Substitutions in a minibinder against the antitoxin YwqK

A tryptophan on a β-strand, accompanied by several tyrosines and acidic residues, marks the site studied here on YwqK, the antitoxin of the Nocardiopsis YwqJK toxin-antitoxin module. The binder is a helical protein of 94 residues. All structures and binding effects described here are computed, with none measured.

Target sequence: MNEEGLDYNYDENLTLYKGSPFTGQAVERNSKGNIVELATYKKGIEHGLQKSWHPEGDIKSEGFTNSGIACGVWKSWFPNGQISEETEFDASGNRIYLRQWNISGEITREEYFHERLAPPITPEEQ

Starting binder: MREEARRRILELLREFIEEQKRDLGVEDYEFTEEEIEEFLDIIITRAVEYLARTSGFDPSRPEELDPEDFAFYLKLFLARLLYRFYKRNVERRR

Computed backbone of the complex, before any changes:
Amino acid sequence: MNEEGLDYNYDENLTLYKGSPFTGQAVERNSKGNIVELATYKKGIEHGLQKSWHPEGDIKSEGFTNSGIACGVWKSWFPNGQISEETEFDASGNRIYLRQWNISGEITREEYFHERLAPPITPEEQ
Amino acid sequence: MREEARRRILELLREFIEEQKRDLGVEDYEFTEEEIEEFLDIIITRAVEYLARTSGFDPSRPEELDPEDFAFYLKLFLARLLYRFYKRNVERRR
């Protein structure tokens, strides 16, 4: 499941394998042969687990898509393993919250969007 | 302001392209302005079409999307498109 042989059809906006919409998982490698991307497709559209890695092999990002739209909790990391960003999306792809850290692990941004109406101070704060 | 939102998304696209070139090990390659505009059109079209169908987003008013909300979708689609463009244009001399 290498991304070699995958092609994007610009007229149909679909990822193809040998001319047909691709379903499955594919990996992308950098010029040194190290895996830097894993993408999951359903009928030519990103659907399922998506991951990326820094060139050195440390995890860079991870999350899920539903028919091309980010959903659930997405995380990103600096090369040193420190989390750099956490973003949660609702089922429609709207951001629910965003949290960012610097490379030293200090929070630099935290924001809750209106999609999560005035939450109580109970379970989400535990 | 459709043109303002498009401009801000383009700025994010250029930043992400340089990051991806480093990750792919192809820092010496320079994408043409035409290639960059093509990336932008594809990403906007794909993300807008899906959001319109699932969230009630009006596809005729893409300027109502906050470009920062769009940035994640740029990253989601761009890495894969960029690699295929690079292989197609560099290896085939197109």
């Amino acid at each position: 499941m290498n991304e070699e042989g995958l092609d994007y059809n610009y007229d149909e906006n679909l990822t193809l394998y040998k001319g047909s919409p691709f379903t499955g998982q594919a990996v992308e490698r950098n010029s040194k042969g190290n895996i830097v991307e894993l993408a999951t497709y359903k009928k030519g559209i990103e659907h399922g687990l998506q991951k990326s890695w820094h060139p050195e092999g440390d995890i860079k990002s991870e999350g899920f898509t539903n028919s091309g739209i980010a959903c659930g909790v997405w995380k990103s990391w600096f090369p040193n393993g420190q989390i750099s960003e956490e973003t949660e999306f609702d089922a429609s792809g709207n951001r629910i919250y965003l949290r960012q850290w610097n490379i030293s692990g200090e929070i630099t941004r935290e924001e809750y969007f209106h999609e999560r109406l005035a939450p109580p101070i109970t379970p989400e704060e535990q | 302001m459709r043109e303002e939102a498009r401009r801000r998304i383009l700025e994010l696209l250029r930043e992400f392209i340089e990051e991806q070139k480093r990750d792919l090990g192809v820092e010496d390659y320079e994408f043409t302005e035409e290639e960059i505009e093509e990336f932008l059109d594809i990403i906007i079209t794909r993300a807008v079409e899906y959001l319109a169908r699932t969230s009630g987003f009006d596809p005729s008013r893409p300027e109502e999307l906050d470009p920062e909300d769009f940035a994640f979708y740029l990253k989601l689609f761009l890495a894969r498109l960029l690699y295929r463009f690079y292989k197609r244009n560099v290896e085939r001399r197109r």

Each design is compared with its parent, the best design up to that point. Substitutions are always in the binder.

(1) E19→K + T45→I + F85→R alters the starting binder at E19, which forms a salt bridge with target K60, at T45, which has no steady contact, and at F85, which grazes target Y10. The design ranks lower and is dropped. It cannot be placed on the target with confidence. A lysine facing K60 may be repelled, but the effects of the three substitutions cannot be separated.

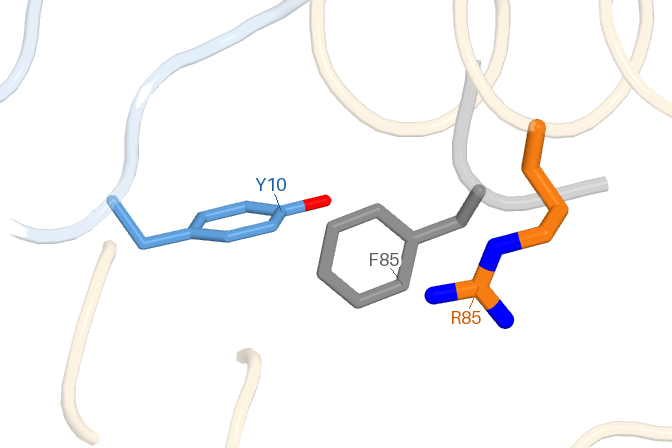
F85→R is overlaid beside target Y10, with the old side chain gray, the new one orange and target residues blue. Throughout, dashed lines are the polar contacts of just the one model drawn; the discussion ignores those that don't recur across predictions.

(2) L78→K replaces a helix 4 leucine that has no stable hold on the target. The modelled interface improves, and this design becomes the parent. The lysine makes no steady contact either, so the benefit may be indirect. Binder R46 gains a hydrogen bond to target N13, T54 a backbone hydrogen bond to target N94, and R84 packing against target Y8, while R80 loses target E46 and Q50.

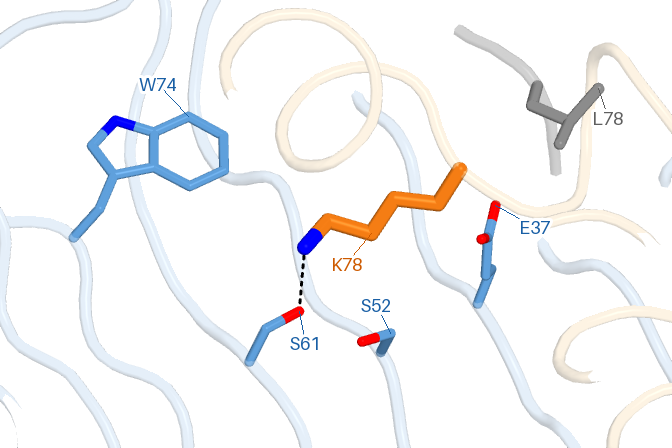
L78→K is overlaid near target E37, S52, S61 and W74.

(3) L76→N changes a loop leucine that rests against target A70. The substitution is predicted to diminish binding and is not kept. The asparagine only brushes target W74, and binder Y50 loses its hydrogen bond to the A70 backbone. A polar amide is probably a poor replacement for leucine on this nonpolar patch.

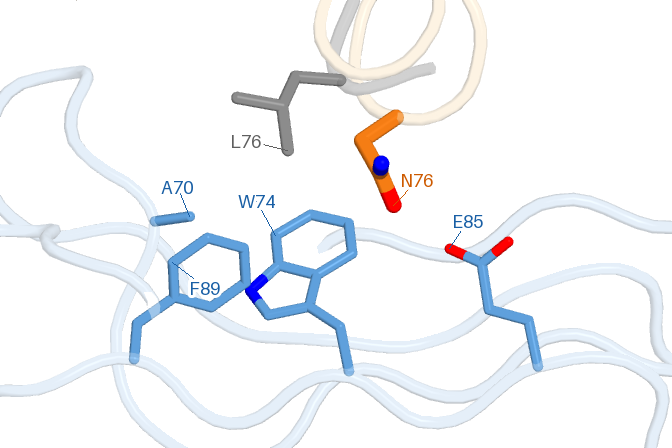
L76→N is shown with target A70, W74, E85 and F89.

(4) S60→D introduces a negative charge at a loop serine with no lasting target contact. It is predicted to be tolerated, without gain, and the parent stays. The aspartate also lies away from the target, which likely explains the indifference.

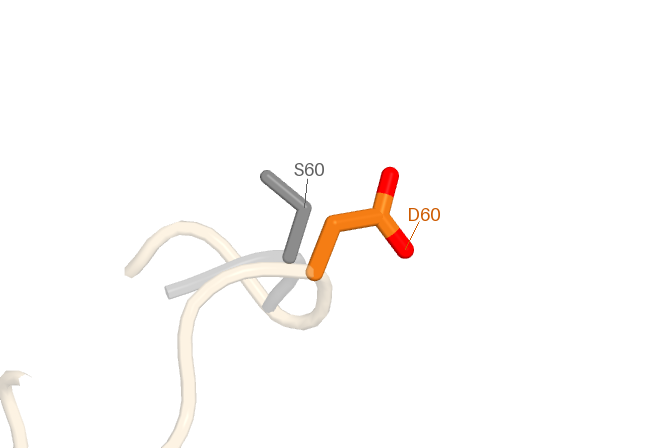
S60→D is shown with no target residue near enough to draw.

(5) L81→K + Y86→F + N89→D changes helix 4, where L81 packs against target Y8 and the other two residues have no steady partner. This design is predicted to bind better, and all three substitutions are carried forward. K81 keeps the Y8 packing and adds a salt bridge to target E46 and a backbone hydrogen bond with target Y10. F86 and D89 remain unengaged, while binder T54 loses target N94 and R84 loses target Y8 and T15. Lysine can lay its hydrocarbon stem on a ring while its tip reaches an acid, although this design alone cannot assign the gain to it.

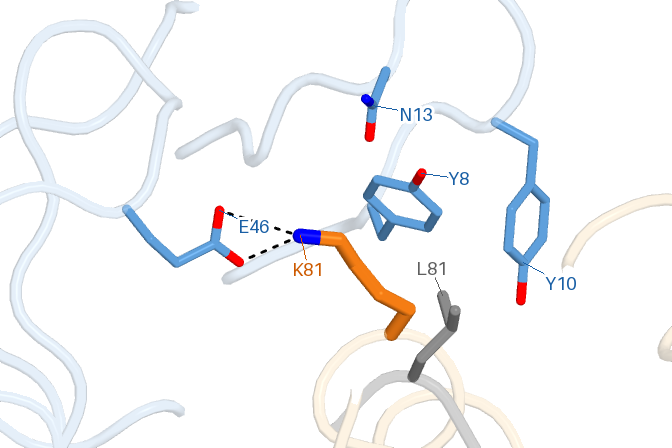
L81→K is shown with target Y8, Y10, N13 and E46.

(6) Y29→F removes the hydroxyl from a loop tyrosine that does not engage the target. The ranking is essentially unchanged, and the tyrosine is retained. The phenylalanine finds no partner either, so the hydroxyl appears irrelevant to the interface.

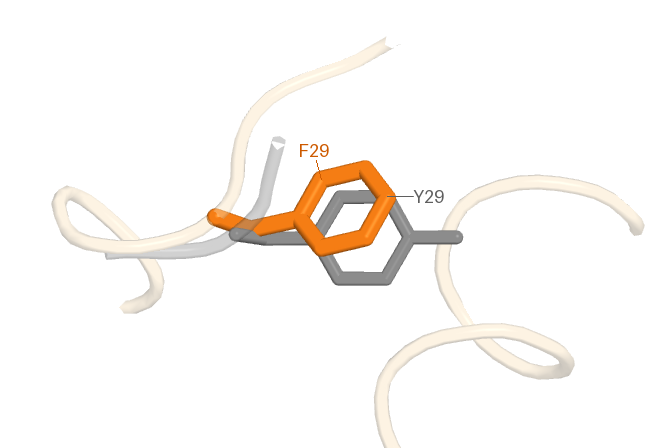
Y29→F is shown without target residues, as none lies close by.

(7) R84→E reverses the charge of a helix 4 arginine that packs on target L6 and hydrogen-bonds to the backbone of target E3 and L6. The reversal is predicted to be damaging and is discarded. The glutamate sits near the like charge of target D7, and the contacts of binder R46 with target N13 and binder Y83 with target E28 weaken through a lost hydrogen bond and lost packing, respectively. Glutamate cannot donate hydrogen bonds to backbone carbonyls, and this acidic stretch probably repels it.

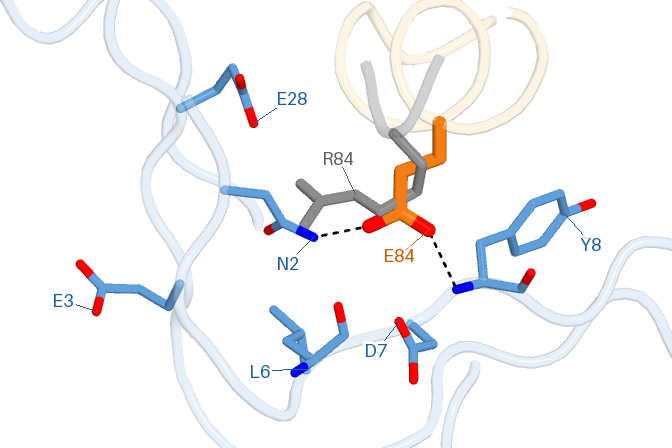
R84→E is shown among target N2, E3, L6, D7, Y8 and E28.

(8) D23→P + I42→Y + R94→A affects three separate regions. D23 in helix 1 packs on target P55 and pairs with target K60, I42 in helix 2 lies against target Y10, and the terminal R94 skims target S31. The design ranks far lower, and the parent stands. No reliable binding arrangement emerges. Proline may disrupt helix 1, or tyrosine may crowd Y10, but neither cause is isolated.

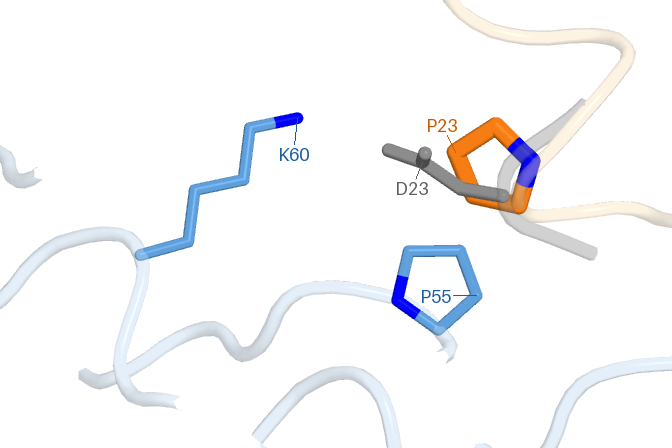
D23→P is shown beside target P55 and K60.

(9) S55→D replaces a helix 2 serine in marginal contact with target N94. Predicted binding is about the same, so the substitution is not adopted. The aspartate only just reaches target R116, apparently too loosely for the opposite charges to help.

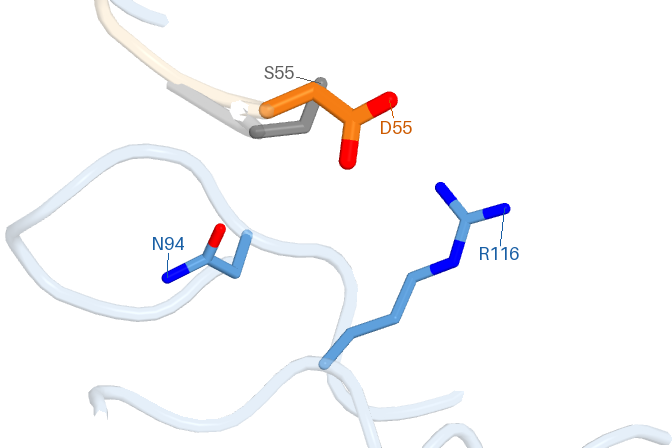
S55→D is shown with target N94 and R116.

(10) D69→S removes a helix 3 charge that pairs with target R95 in the starting binder but has no steady partner in the parent. The effect is neutral in the model, and D69 stays. Serine is likewise unengaged, and binder E68 comes near the like charge of target E111 at no evident cost. The earlier salt bridge seems dispensable.

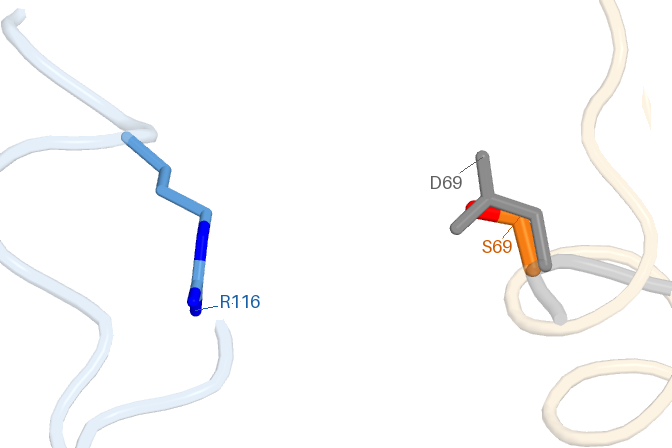
D69→S is shown near target R116.

(11) R46→E changes a helix 2 arginine that hydrogen-bonds to target Y8, N13 and the Y10 backbone, and also packs on N13. The modelled interface deteriorates, so the arginine is kept. Glutamate preserves only the bond to Y8. The tyrosine hydroxyl can partner either residue, but the rest of the network probably needs the reach and hydrogen-bond donors of arginine.

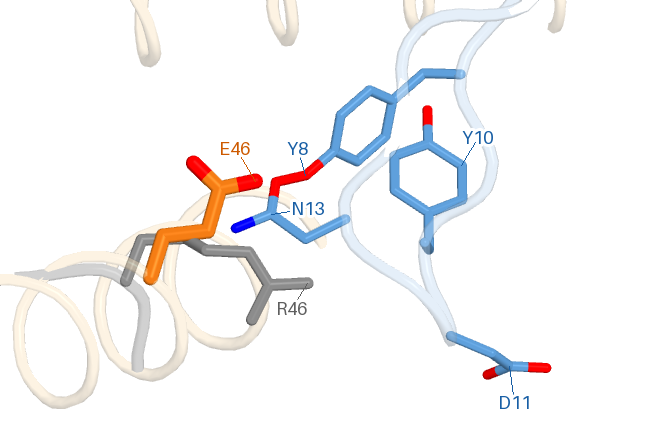
R46→E is shown with target Y8, Y10, D11 and N13.

(12) Y50→Q replaces a helix 2 tyrosine that packs against target I69 and hydrogen-bonds to the backbone of target A70. The design is predicted to bind far worse and is set aside. The glutamine hardly reaches I69, the binder shifts, and binder Y83 loses its packing on target E28. The likely reason is that tyrosine both covers a hydrophobic side chain and holds a hydroxyl at the backbone, which the smaller, flexible glutamine fails to do.

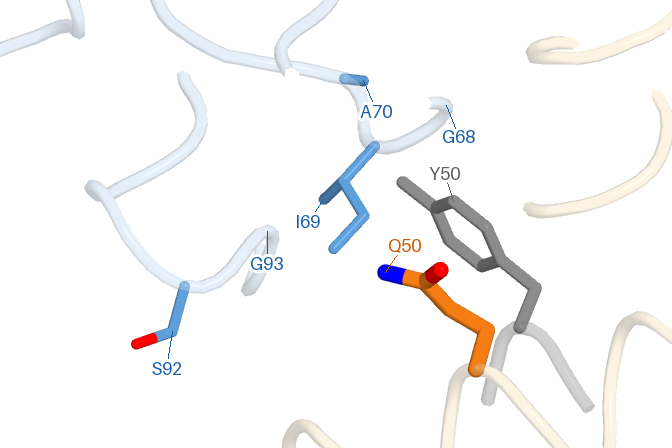
Y50→Q is shown with target G68, I69, A70, S92 and G93.

(13) K81→L restores the original leucine in place of the lysine that contacts target Y8, Y10 and E46. The reversion ranks lower, and K81 remains. The binder moves and the leucine has no steady contact, although binder F77 now packs on target G68. Because F86 and D89 are still present, this result supports a contribution from the lysine itself in design 5, plausibly through its salt bridge.

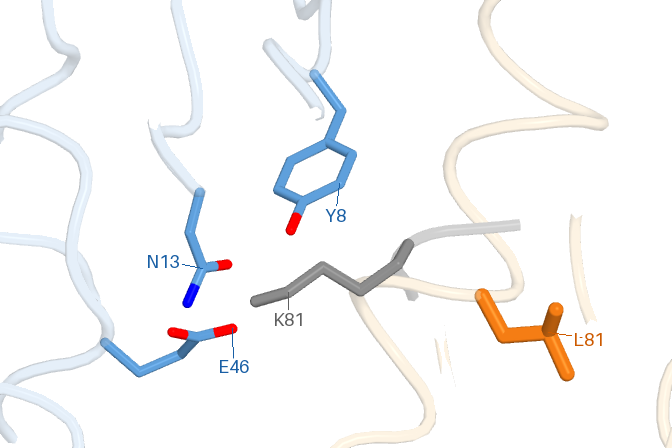
K81→L is shown with target Y8, N13 and E46.

(14) D23→H replaces the helix 1 aspartate that touches target P55 and forms a salt bridge with target K60. The substitution is predicted to be tolerated but offers no advantage, and the parent is unchanged. Histidine instead packs on target V36 and hydrogen-bonds to its backbone, while binder R80 gains packing on target E3. These contacts may offset those lost, which suggests that removing this salt bridge does not alone explain design 8.

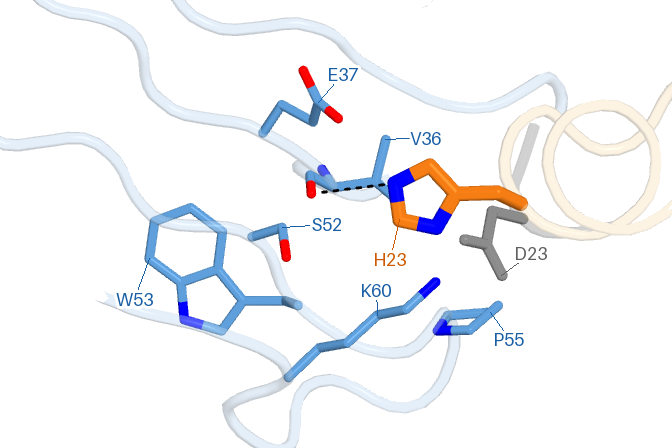
D23→H is shown with target V36, E37, S52, W53, P55 and K60.

(15) F77→P changes a phenylalanine at the start of helix 4 that has no consistent target contact. It is predicted to boost binding greatly, giving a new parent. The proline packs against target Q50 and W74, and the binder settles into a shifted position. Binder K78 now packs on target Y8 and hydrogen-bonds to target N13, and T54 regains its backbone bond with target N94. In exchange, binder L76 leaves target A70, Y83 leaves target E28, and K81 loses its bond with target Y10. Proline is readily accommodated in the first turn of a helix, and its compact ring probably lets this helix seat better against the tryptophan.

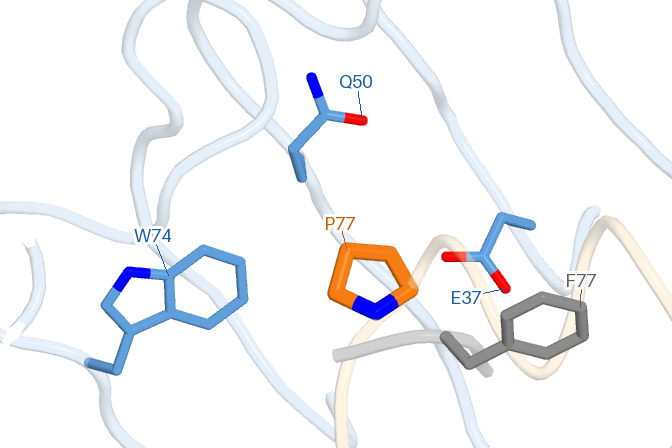
F77→P is shown with target E37, Q50 and W74.

(16) R88→H replaces a helix 4 arginine that forms salt bridges with target E3 and E28. The rank barely moves, and R88 is retained. Histidine makes no steady contact, so the lost pairs seem to add little, perhaps because binder R84 engages the same acids.

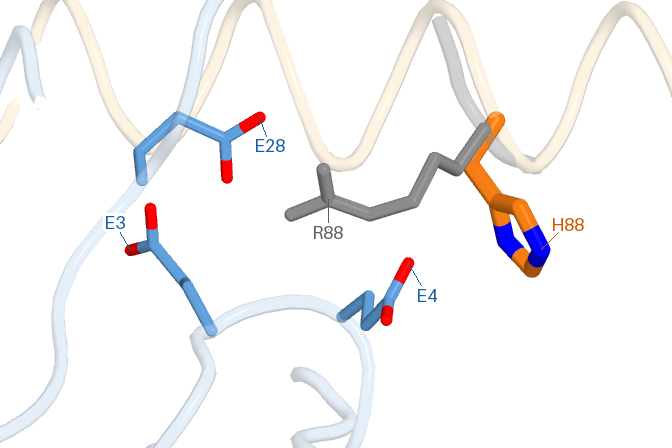
R88→H is shown with target E3, E4 and E28.

(17) E68→P changes a helix 3 glutamate with no stable target partner. The modelled interface is neither better nor worse, and the substitution is not taken up. The proline also stays clear of the target, and any added rigidity brings no apparent benefit.

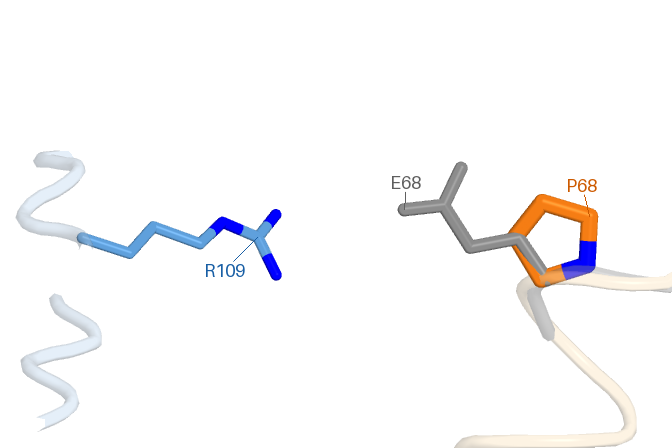
E68→P is shown near target R109.

The best design overall is design 15, which carries F77→P + L78→K + L81→K + Y86→F + N89→D. It ranks far higher than the starting binder, and its interface is predicted with confidence.

Final binder: MREEARRRILELLREFIEEQKRDLGVEDYEFTEEEIEEFLDIIITRAVEYLARTSGFDPSRPEELDPEDFAFYLKLPKARKLYRFFKRDVERRR

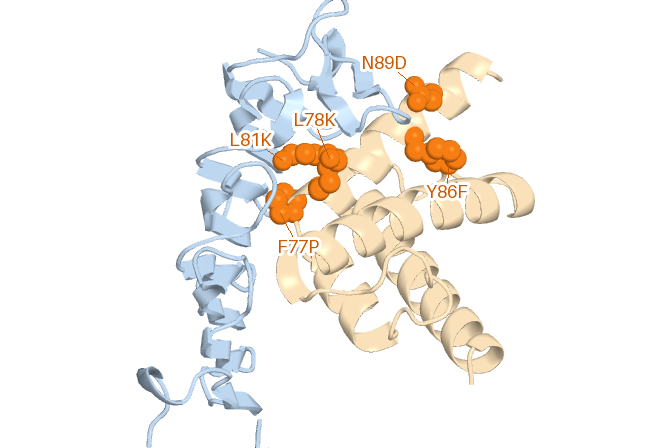
The final complex has the target in pale blue, the binder in pale orange and the side chains that differ from the start as orange spheres.

The predictions favor a binder that combines close ring packing with long, positively charged side chains. On helix 2, they favor tyrosine at position 50, covering target I69 and bonding to the A70 backbone, and arginine at 46, bonding to target Y8, Y10 and N13. Proline at binder position 77 suits target Q50 and W74. The rest of helix 4 meets tyrosines and acids: in the final model K78 contacts target Y8, N13 and E46, K81 packs on target Y41, and R84 pairs with target E3, E28 and E37. Binder I42 on target Y10, F72 on target F89, F85 on target Y8 and E19 opposite target K60 add to this interface, but none is tested alone.

The predictions argue against glutamate at binder positions 46 and 84 and glutamine at 50. They also disfavor asparagine at 76 and leucine at 81, although all five are tested before the shift that accompanies P77. Positions 29, 55, 60, 68 and 69 accept the substitutions tried, as do 23 and 88 with histidine, so a modelled salt bridge is not necessarily one that the interface needs.